# Mutating a helical minibinder against a bacterial DUF1569 protein

An exposed hydrophobic helix flanked by positively charged loops poses a mixed chemical problem. A binder has to cover the nonpolar surface without burying unpaired charges, while accommodating arginines, lysines and backbone groups that need polar partners or water. The target here, a bacterial DUF1569 domain-containing protein, presents such a site to a 64-residue minibinder. All structures and binding outcomes below are computed, with the outcomes resting on how each predicted interface is assessed rather than on measurement.

Target sequence: MHNLAELSMGQVNTRTAAHRSLRFESLDALDAELDRIESALAAGGLRTTGNWTVGQIGEHLGKFVRCSYDGFEGGPPWPVRVVFSALFKRLALGDGPVPRGIRLPKKAASLLPGPAVDNREGLKMLRRQLARIRAGEPMLQKSPIFGALTHKQWVHLHLKHAAMHLGFVAYPAQV

Starting binder: MTLEEKEIALLKKFLKDVRKALRKYAKYSKSSGYSFDDLIDELMDILEYYSDRFDEIEEADKAQ

A model of the two together, with the target as the first chain:
């Protein structure tokens, strides 16, 4: 059981851990990667190189998408939010990857995955929220950090966010 | 110091530290001494530190 509030001096340093440089150009590309992950889970041998399991990644990503529909709980103090947005909003909305050094604020604990998340259940949580995007349901909530975003900007951020976290998923060795 | 005075003083320190990190990157980024990844790490450390400091002021005020 891993509680991510217990940052790990004795666990994996996510800055130096093995990490795939993923890029999802569309929701279909993300769905395809999730299909590969589900097949590998069924076959066995899938592992993660970071501090979260596949289920925890799925739950975290799903929670983030859900909040873009239903609202975020909390956020950093306003002076920190303003400076964070000034520094990073353009990077977040641009074409480049999310830097691995970006971390959740402590107040965002509700976005952290639970300590024991079944892999299939975590992926179901994510798939459920992605289905809302696919159905055309607009994401109207403000980002607690970046403020108002369009639906397209939210989709873009969710794809980049998924790419960053799913980069820690490692398939069994195969040429 | 009043709550407002504490917040203003903390904000000045926060902005000073952010500005210092940005100037360091601007000055040394083309040399081998300070990469973009180093800047991101330093900025995140600054943001986290000051997030905690602002929260502490707010929590201390509520306790009174």
């Amino acid at each position: 059981m891993h509680n991510l509030a217990e940052l790990s001096m004795g666990q994996v340093n996510t800055r130096t851990a093995a990490h795939r440089s993923l890029r999802f150009e569309s929701l279909d590309a993300l769905d395809a990667e999730l299909d590969r992950i589900e097949s590998a889970l069924a076959a066995g041998g899938l592992r993660t190189t970071g501090n979260w399991t596949v289920g925890q990644i799925g739950e975290h990503l799903g929670k983030f998408v859900r909040c873009s529909y239903d609202g975020f709980e909390g956020g950093p103090p306003w002076p920190v939010r303003v400076v964070f947005s000034a520094l990073f909003k353009r990077l977040a909305l641009g074409d480049g990857p999310v830097p691995r050094g970006i971390r959740l604020p402590k107040k965002a604990a509700s976005l952290l995955p639970g300590p024991a998340v079944d892999n299939r259940e975590g992926l179901k949580m994510l798939r459920r929220q992605l289905a809302r995007i696919r159905a055309g349901e607009p994401m109207l909530q403000k980002s607690p950090i970046f403020g108002a975003l369009t639906h397209k900007q939210w989709v873009h951020l969710h794809l980049k966010h998924a790419a960053m976290h799913l980069g820690f998923v490692a398939y069994p060795a195969q040429v | 110091m009043t709550l407002e005075e504490k917040e203003i003083a903390l904000l000045k320190k926060f902005l000073k530290d952010v500005r210092k990190a940005l100037r360091k990157y601007a000055k040394y980024s083309k040399s081998s001494g300070y990469s973009f990844d180093d800047l991101i790490d330093e900025l995140m450390d600054i943001l986290e530190y000051y997030s905690d400091r602002f929260d502490e002021i707010e929590e201390a005020d509520k306790a009174q």

The target's helical patch comprises Trp78, Pro79, Val80, Val83, Phe84, Leu87, Phe88 and Leu91. Nearby loops supply Arg15, Pro76, Pro77 and a stretch from Pro99 to Lys107. The starting binder meets the patch with Phe14, Val18 and Leu22 of its first helix and Ile40, Leu43, Met44, Leu47, Ser51 and Phe54 of its second. Acidic residues on the second helix pair with the target's Arg15, Arg103, Lys106 and Lys107. Each new design is made from, and compared with, the best so far, called the working design.

## Phe14Leu

Predicted binding is improved by Phe14Leu. In the binder's first helix, the phenylalanine lies against the target's Val80 and Val83, whereas leucine keeps only Val83. The binder's Leu47 now also reaches Val83, while its Val18 loses that contact and Leu22 leaves the target's Leu87. A smaller hydrophobic side chain may let the helices settle more comfortably on the patch. Leu14 enters the working design.

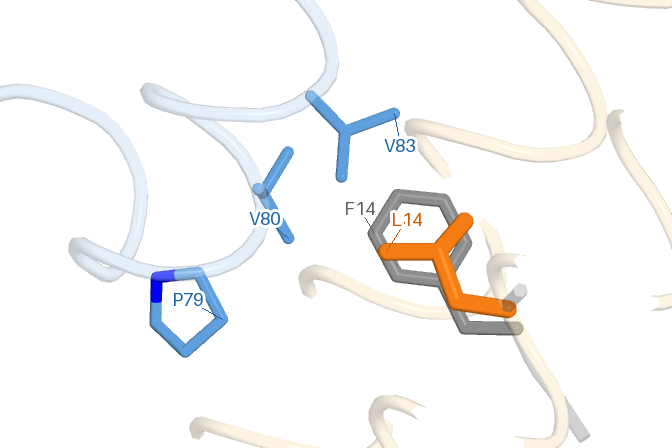
Phe14Leu beside the target's Pro79, Val80 and Val83, with the old side chain in gray, the new one in orange and target residues in blue. Dashes in these pictures mark polar contacts in a single prediction; only those that persist from model to model count as bonds in the text.

## Leu47Ile + Asp52Tyr

With Leu47Ile + Asp52Tyr, predicted affinity falls. Both mutations lie in the second helix. Leu47 contacts the target's Val80, Val83 and Phe84, but isoleucine, which branches closer to the backbone, misses Val83. Tyr52 gives up the aspartate's salt bridge to the target's Lys106 and finds no lasting partner. The binder's Met44 and Ser51 also lose their contacts with Phe88 and Val80, respectively. Either mutation could be responsible, and neither is kept.

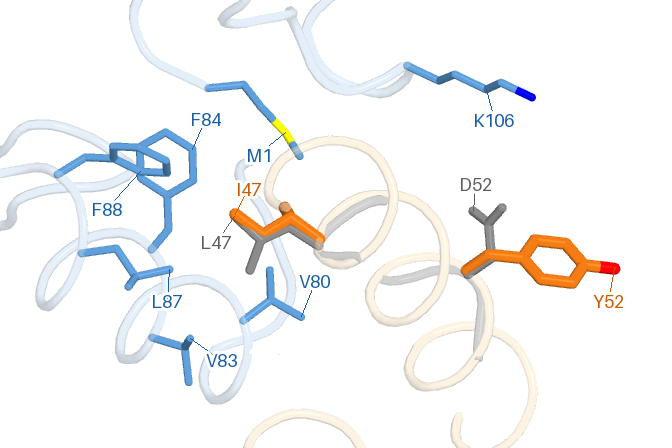
Leu47Ile + Asp52Tyr with the target's Val80, Val83, Phe84, Leu87, Phe88 and Lys106.

## Met44Pro + Asp52Pro

Met44Pro + Asp52Pro is disfavored by the calculation. Met44 spans the target's Phe84, Phe88, Ile102 and Arg103, while proline only grazes the last two. Pro52 loses the salt bridge to Lys106, and the binder's Asp41 loses its own to Arg103, although some contacts form elsewhere. Proline lacks the amide hydrogen that a helix needs, so strain in the second helix may add to these losses. The pair is discarded.

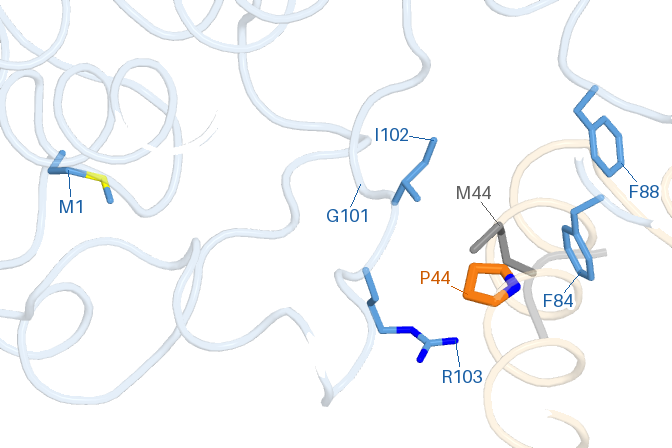
Met44Pro with the target's Phe84, Phe88, Ile102 and Arg103.

## Leu11Arg + Met44Asp

The Leu11Arg + Met44Asp design is expected to be a much weaker binder. Leu11, in the first helix, only brushes the target's Pro79 and Val83, while Met44 lies against aromatic and loop residues. The mutant cannot be placed on the target with confidence, so its contacts are unknown. Putting charges at two nonpolar positions plausibly disrupts the interface or the binder's own fold. Both original residues stay.

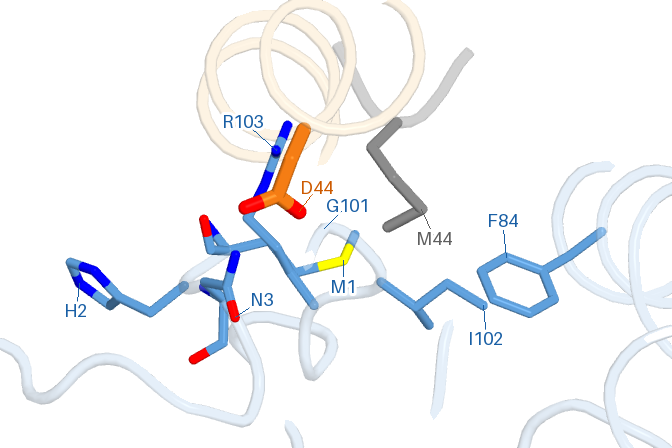
Met44Asp laid onto the earlier design's pose, near the target's Phe84, Gly101, Ile102 and Arg103.

## Asp41Tyr + Ser51Gln

Predicted affinity rises with Asp41Tyr + Ser51Gln. Asp41 forms salt bridges with the target's Arg15 and Arg103. Tyrosine instead rests against Arg15 and Pro99 and hydrogen-bonds to the backbone of Arg100, a mixed surface suited to a ring with a polar tip. Further along the second helix, Ser51 touches the target's Val80, whereas the longer glutamine reaches Pro77 and Pro105.

Other contacts shift as well. The binder's Glu7 gains a hydrogen bond to Trp78, its Phe36 meets Leu91, and its Met44 trades Phe84 and Arg103 for Pro99. Better coverage of the loops may explain the gain, although this comparison cannot divide the credit. Both mutations join the working design.

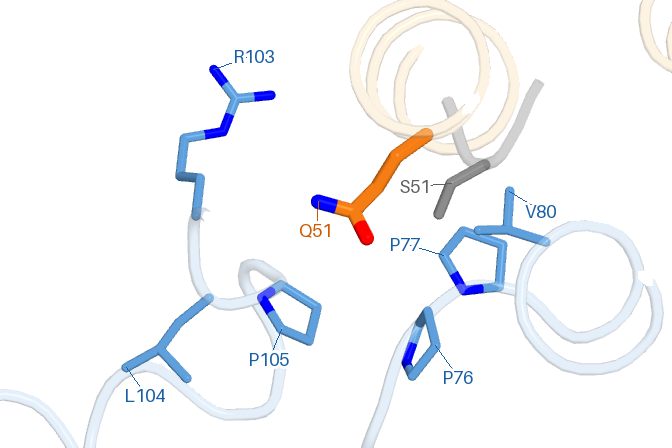
Ser51Gln with the target's Pro76, Pro77, Val80, Arg103 and Pro105.

## Asp55Glu

Asp55Glu leaves predicted binding essentially unchanged. Late in the second helix, Asp55 lies against the target's Lys106. The longer glutamate keeps that contact, reaches Pro77 and adds a hydrogen bond to the Lys106 backbone. Meanwhile, the binder's Gln51 exchanges Pro77 for a hydrogen bond to the Arg103 backbone, and its Glu58 gives up a salt bridge to Lys107 for contact with Pro77. These gains and losses appear to cancel, and Asp55 is retained.

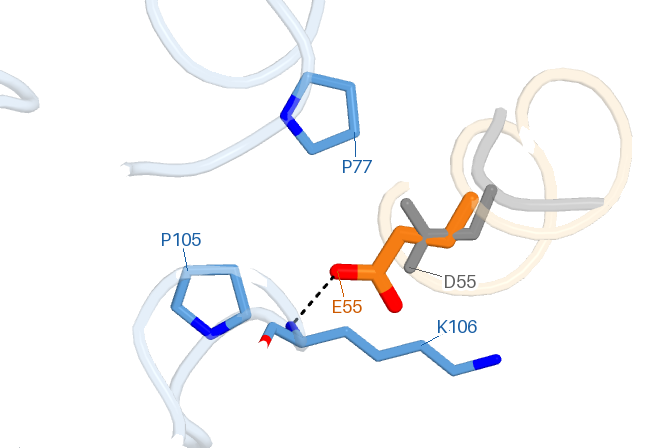
Asp55Glu with the target's Pro77, Pro105 and Lys106.

## Glu48Ala

The calculation is largely indifferent to Glu48Ala. Midway along the second helix, Glu48 lies against the target's Arg103 and forms a salt bridge with it. Alanine leaves only a backbone hydrogen bond to that residue. The ion pair may be worth little because water competes for it, or because the binder's Asp52 now pairs with the same arginine. The working design keeps Glu48.

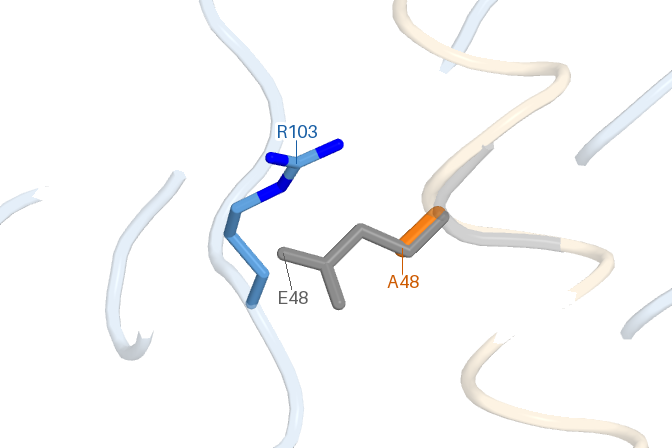
Glu48Ala beside the target's Arg103.

## Glu48Ala + Asp55Glu

When Glu48Ala + Asp55Glu are combined, predicted affinity stays about level. Ala48 again replaces the salt bridge to the target's Arg103 with a backbone hydrogen bond, and Glu55 adds contacts with Pro77 and the Lys106 backbone. The binder's Gln51 loses Pro77 and its Glu58 loses the Lys107 salt bridge. This charged edge seems to allow several nearly equivalent arrangements, and the combination is not adopted.

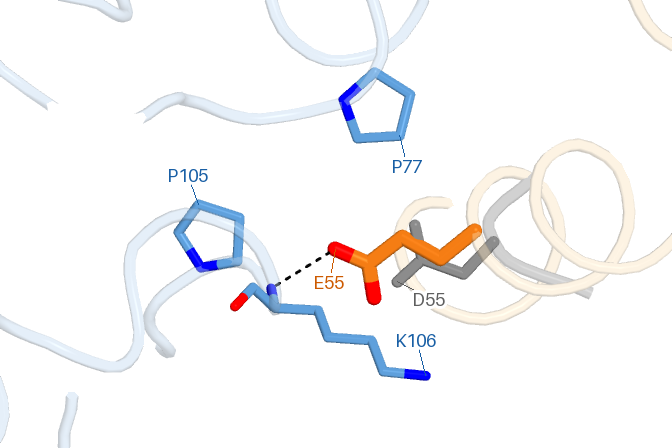
Asp55Glu, as it appears in the double mutant, with the target's Pro77, Pro105 and Lys106.

## Tyr50Leu

Predicted binding is sharply reduced by Tyr50Leu. Both side chains make only glancing contact with the target's Val80 from the second helix, and the hydrogen bond from the binder's Glu7 to Trp78 disappears. The direct contacts do not explain so large an effect. The tyrosine may help hold the binder's helices in register, and it stays in place.

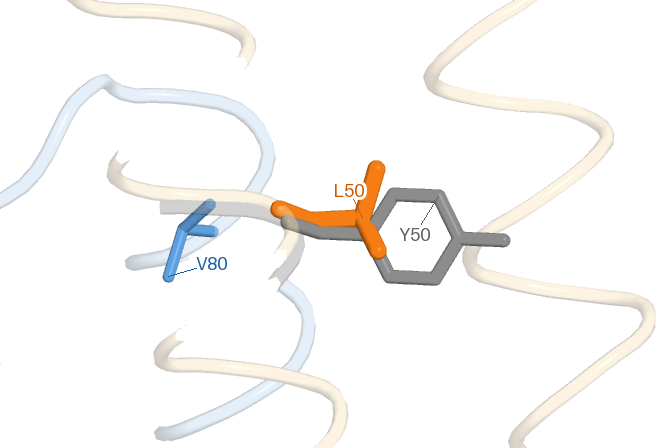
Tyr50Leu beside the target's Val80.

## Phe36Val + Phe54Trp

Phe36Val + Phe54Trp gives a design expected to bind more weakly. These positions lie toward opposite ends of the second helix. Phe36 covers the target's Leu91, which the shorter valine no longer steadily reaches. Trp54 keeps the phenylalanine's contacts with Pro77 and Pro79 but loses Val80. The binder's Glu59 gains a salt bridge to Lys106, while its Glu7 loses Trp78. Poorer coverage of the patch is a plausible cause, but the mutations cannot be separated, and both are dropped.

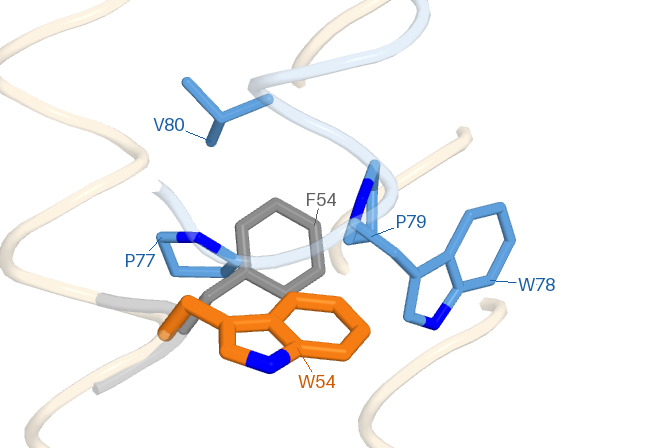
Phe54Trp with the target's Pro77, Trp78, Pro79 and Val80.

## Leu47Pro

Predicted affinity falls steeply with Leu47Pro. In the working design, Leu47 sits against the target's Val83, Phe84 and Phe88, at the center of the patch. Proline retains only Phe84, and the binder's Phe36 comes away from Leu91. The mutation probably both removes central packing and distorts the second helix. Leu47 is retained.

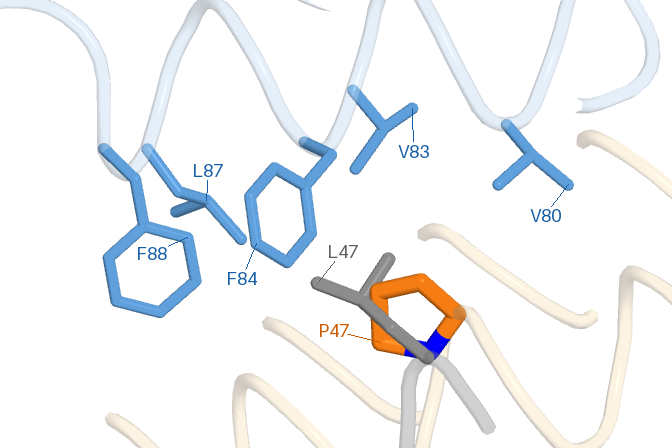
Leu47Pro with the target's Val80, Val83, Phe84, Leu87 and Phe88.

## Leu15Phe + Val18Ile

The calculation disfavors Leu15Phe + Val18Ile, which enlarges two side chains in the first helix. Phe15 turns a marginal contact with the target's Val83 into a firmer one. However, Ile18 only skims Val83 and Leu87, where valine sits against Leu87, and the binder's Glu7 loses its hydrogen bond to Trp78. The added bulk may displace the helix, though neither mutation is tested alone. The working design stands.

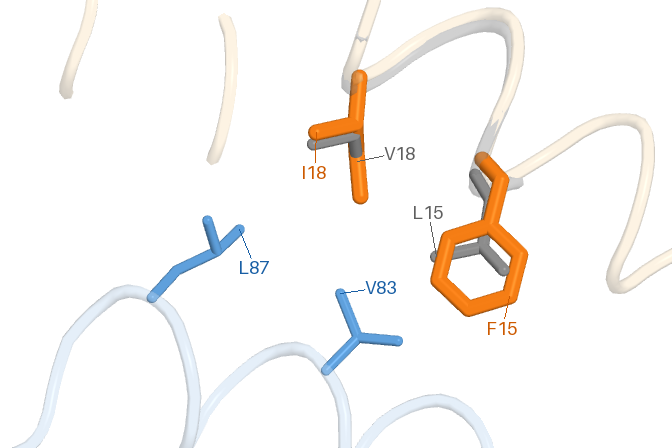
Leu15Phe + Val18Ile with the target's Val83 and Leu87.

## Lys27Arg

Lys27Arg makes no appreciable difference to predicted binding. Neither residue has a persistent target contact from this position in the first helix. Little effect is expected from a swap that conserves charge away from the interface, and Lys27 remains.

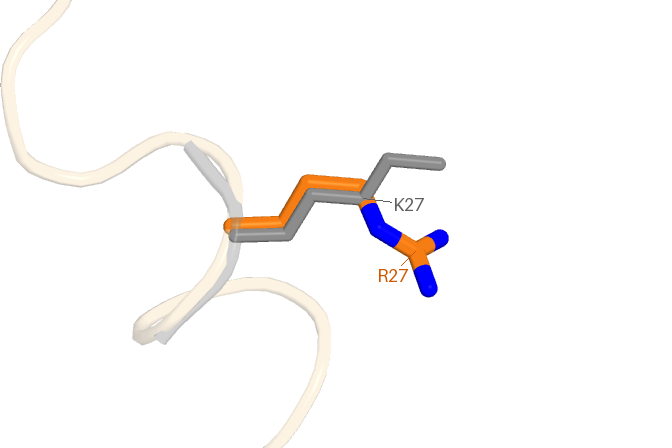
Lys27Arg, with no target residue close enough to be drawn.

## Tyr41Asn

With Tyr41Asn, the design is expected to be a far weaker binder. Asparagine still touches the target's Arg15 but loses both the contact with Pro99 and the hydrogen bond to the Arg100 backbone. The binder's Asp52 also loses its salt bridge to Arg103. Asparagine offers neither tyrosine's reach and ring surface nor the original aspartate's charge, which may explain its poor fit. This single mutation shows that the modelled interface depends on Tyr41, which is kept.

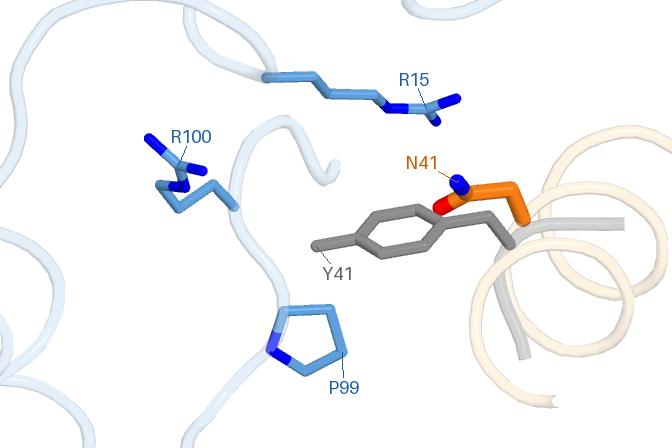
Tyr41Asn with the target's Arg15, Pro99 and Arg100.

## Gln51Asn + Phe54Ile

Predicted binding is about the same after Gln51Asn + Phe54Ile. The shorter Asn51 only brushes the target's Pro76, Pro77, Val80 and Pro105, and Ile54 keeps Pro77 and Pro79 while losing Val80. Elsewhere, the binder's Ile8 and Leu11 gain contact with Trp78, and its Met44 moves from Pro99 to Phe84. This repacking may compensate for the smaller side chains, and it suggests that contact between position 54 and Val80 is dispensable. Neither mutation is carried forward.

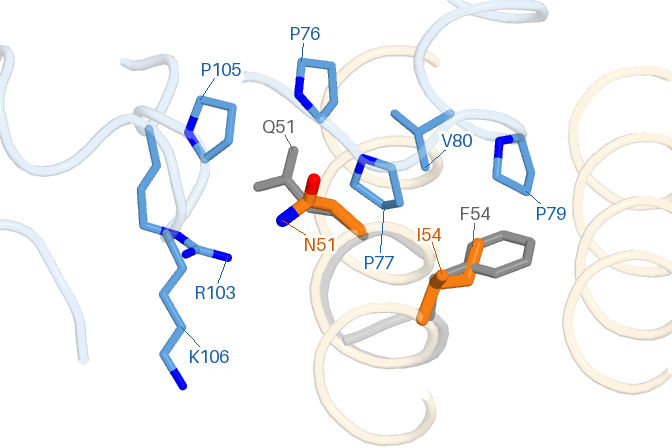
Gln51Asn + Phe54Ile with the target's Pro76, Pro77, Pro79, Val80 and Pro105.

## Leu14Arg + Tyr50Arg

Leu14Arg + Tyr50Arg is strongly disfavored by the calculation. Leu14 lies against the target's Val83 and Tyr50 at the edge of Val80, but the mutant yields no reliable binding arrangement from which to read new contacts. Arginines are probably costly beside a nonpolar patch on a positively charged site. Since leucine at position 50 is also poorly tolerated, losing the tyrosine may itself contribute. Both mutations are rejected.

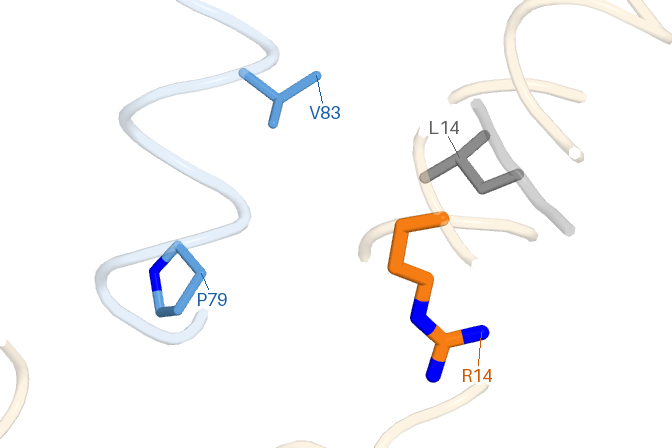
Leu14Arg beside the target's Pro79 and Val83.

## The resulting design

The best design overall carries Phe14Leu + Asp41Tyr + Ser51Gln. Its interface is modelled with confidence, and its predicted binding is greatly improved over the starting binder's.

Final binder: MTLEEKEIALLKKLLKDVRKALRKYAKYSKSSGYSFDDLIYELMDILEYYQDRFDEIEEADKAQ

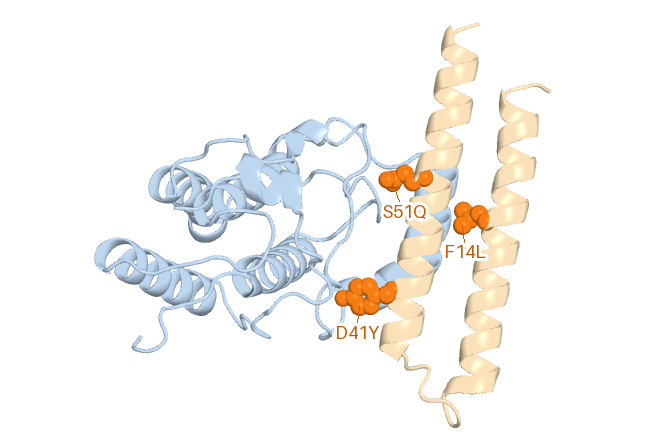
The final complex, with the target in pale blue, the binder in pale orange and side chains that differ from the start as orange spheres.

## What the target wants from a binder

The predictions favor an intact helical face with well-fitted nonpolar side chains over the target's Val83, Phe84, Leu87 and Phe88. The binder's Leu47 occupies the center, supported by Leu14, Val18, Ile40 and Leu43, and leucine is preferred to phenylalanine at position 14. Phe36 extends the coverage to the target's Leu91, and Met44 to Pro99 and Ile102.

At the loops, the calculation favors tyrosine at binder position 41, where it can lie against the target's Arg15 and Pro99 and hydrogen-bond to the Arg100 backbone. Tyr50 is also worth preserving despite its slight contact with the target. The binder's Gln51 and Phe54 cover the target's prolines, although a smaller polar and nonpolar pair performs similarly in the models.

Acidic side chains complement the target's basic rim, but binder position 48 tolerates alanine and position 55 accepts either acid. Both designs that replace Asp52 are disfavored, though each carries another mutation. The predictions argue against prolines within the second helix, charges on the nonpolar face and a short, neutral side chain at position 41, and they give no support to added bulk at positions 15 and 18.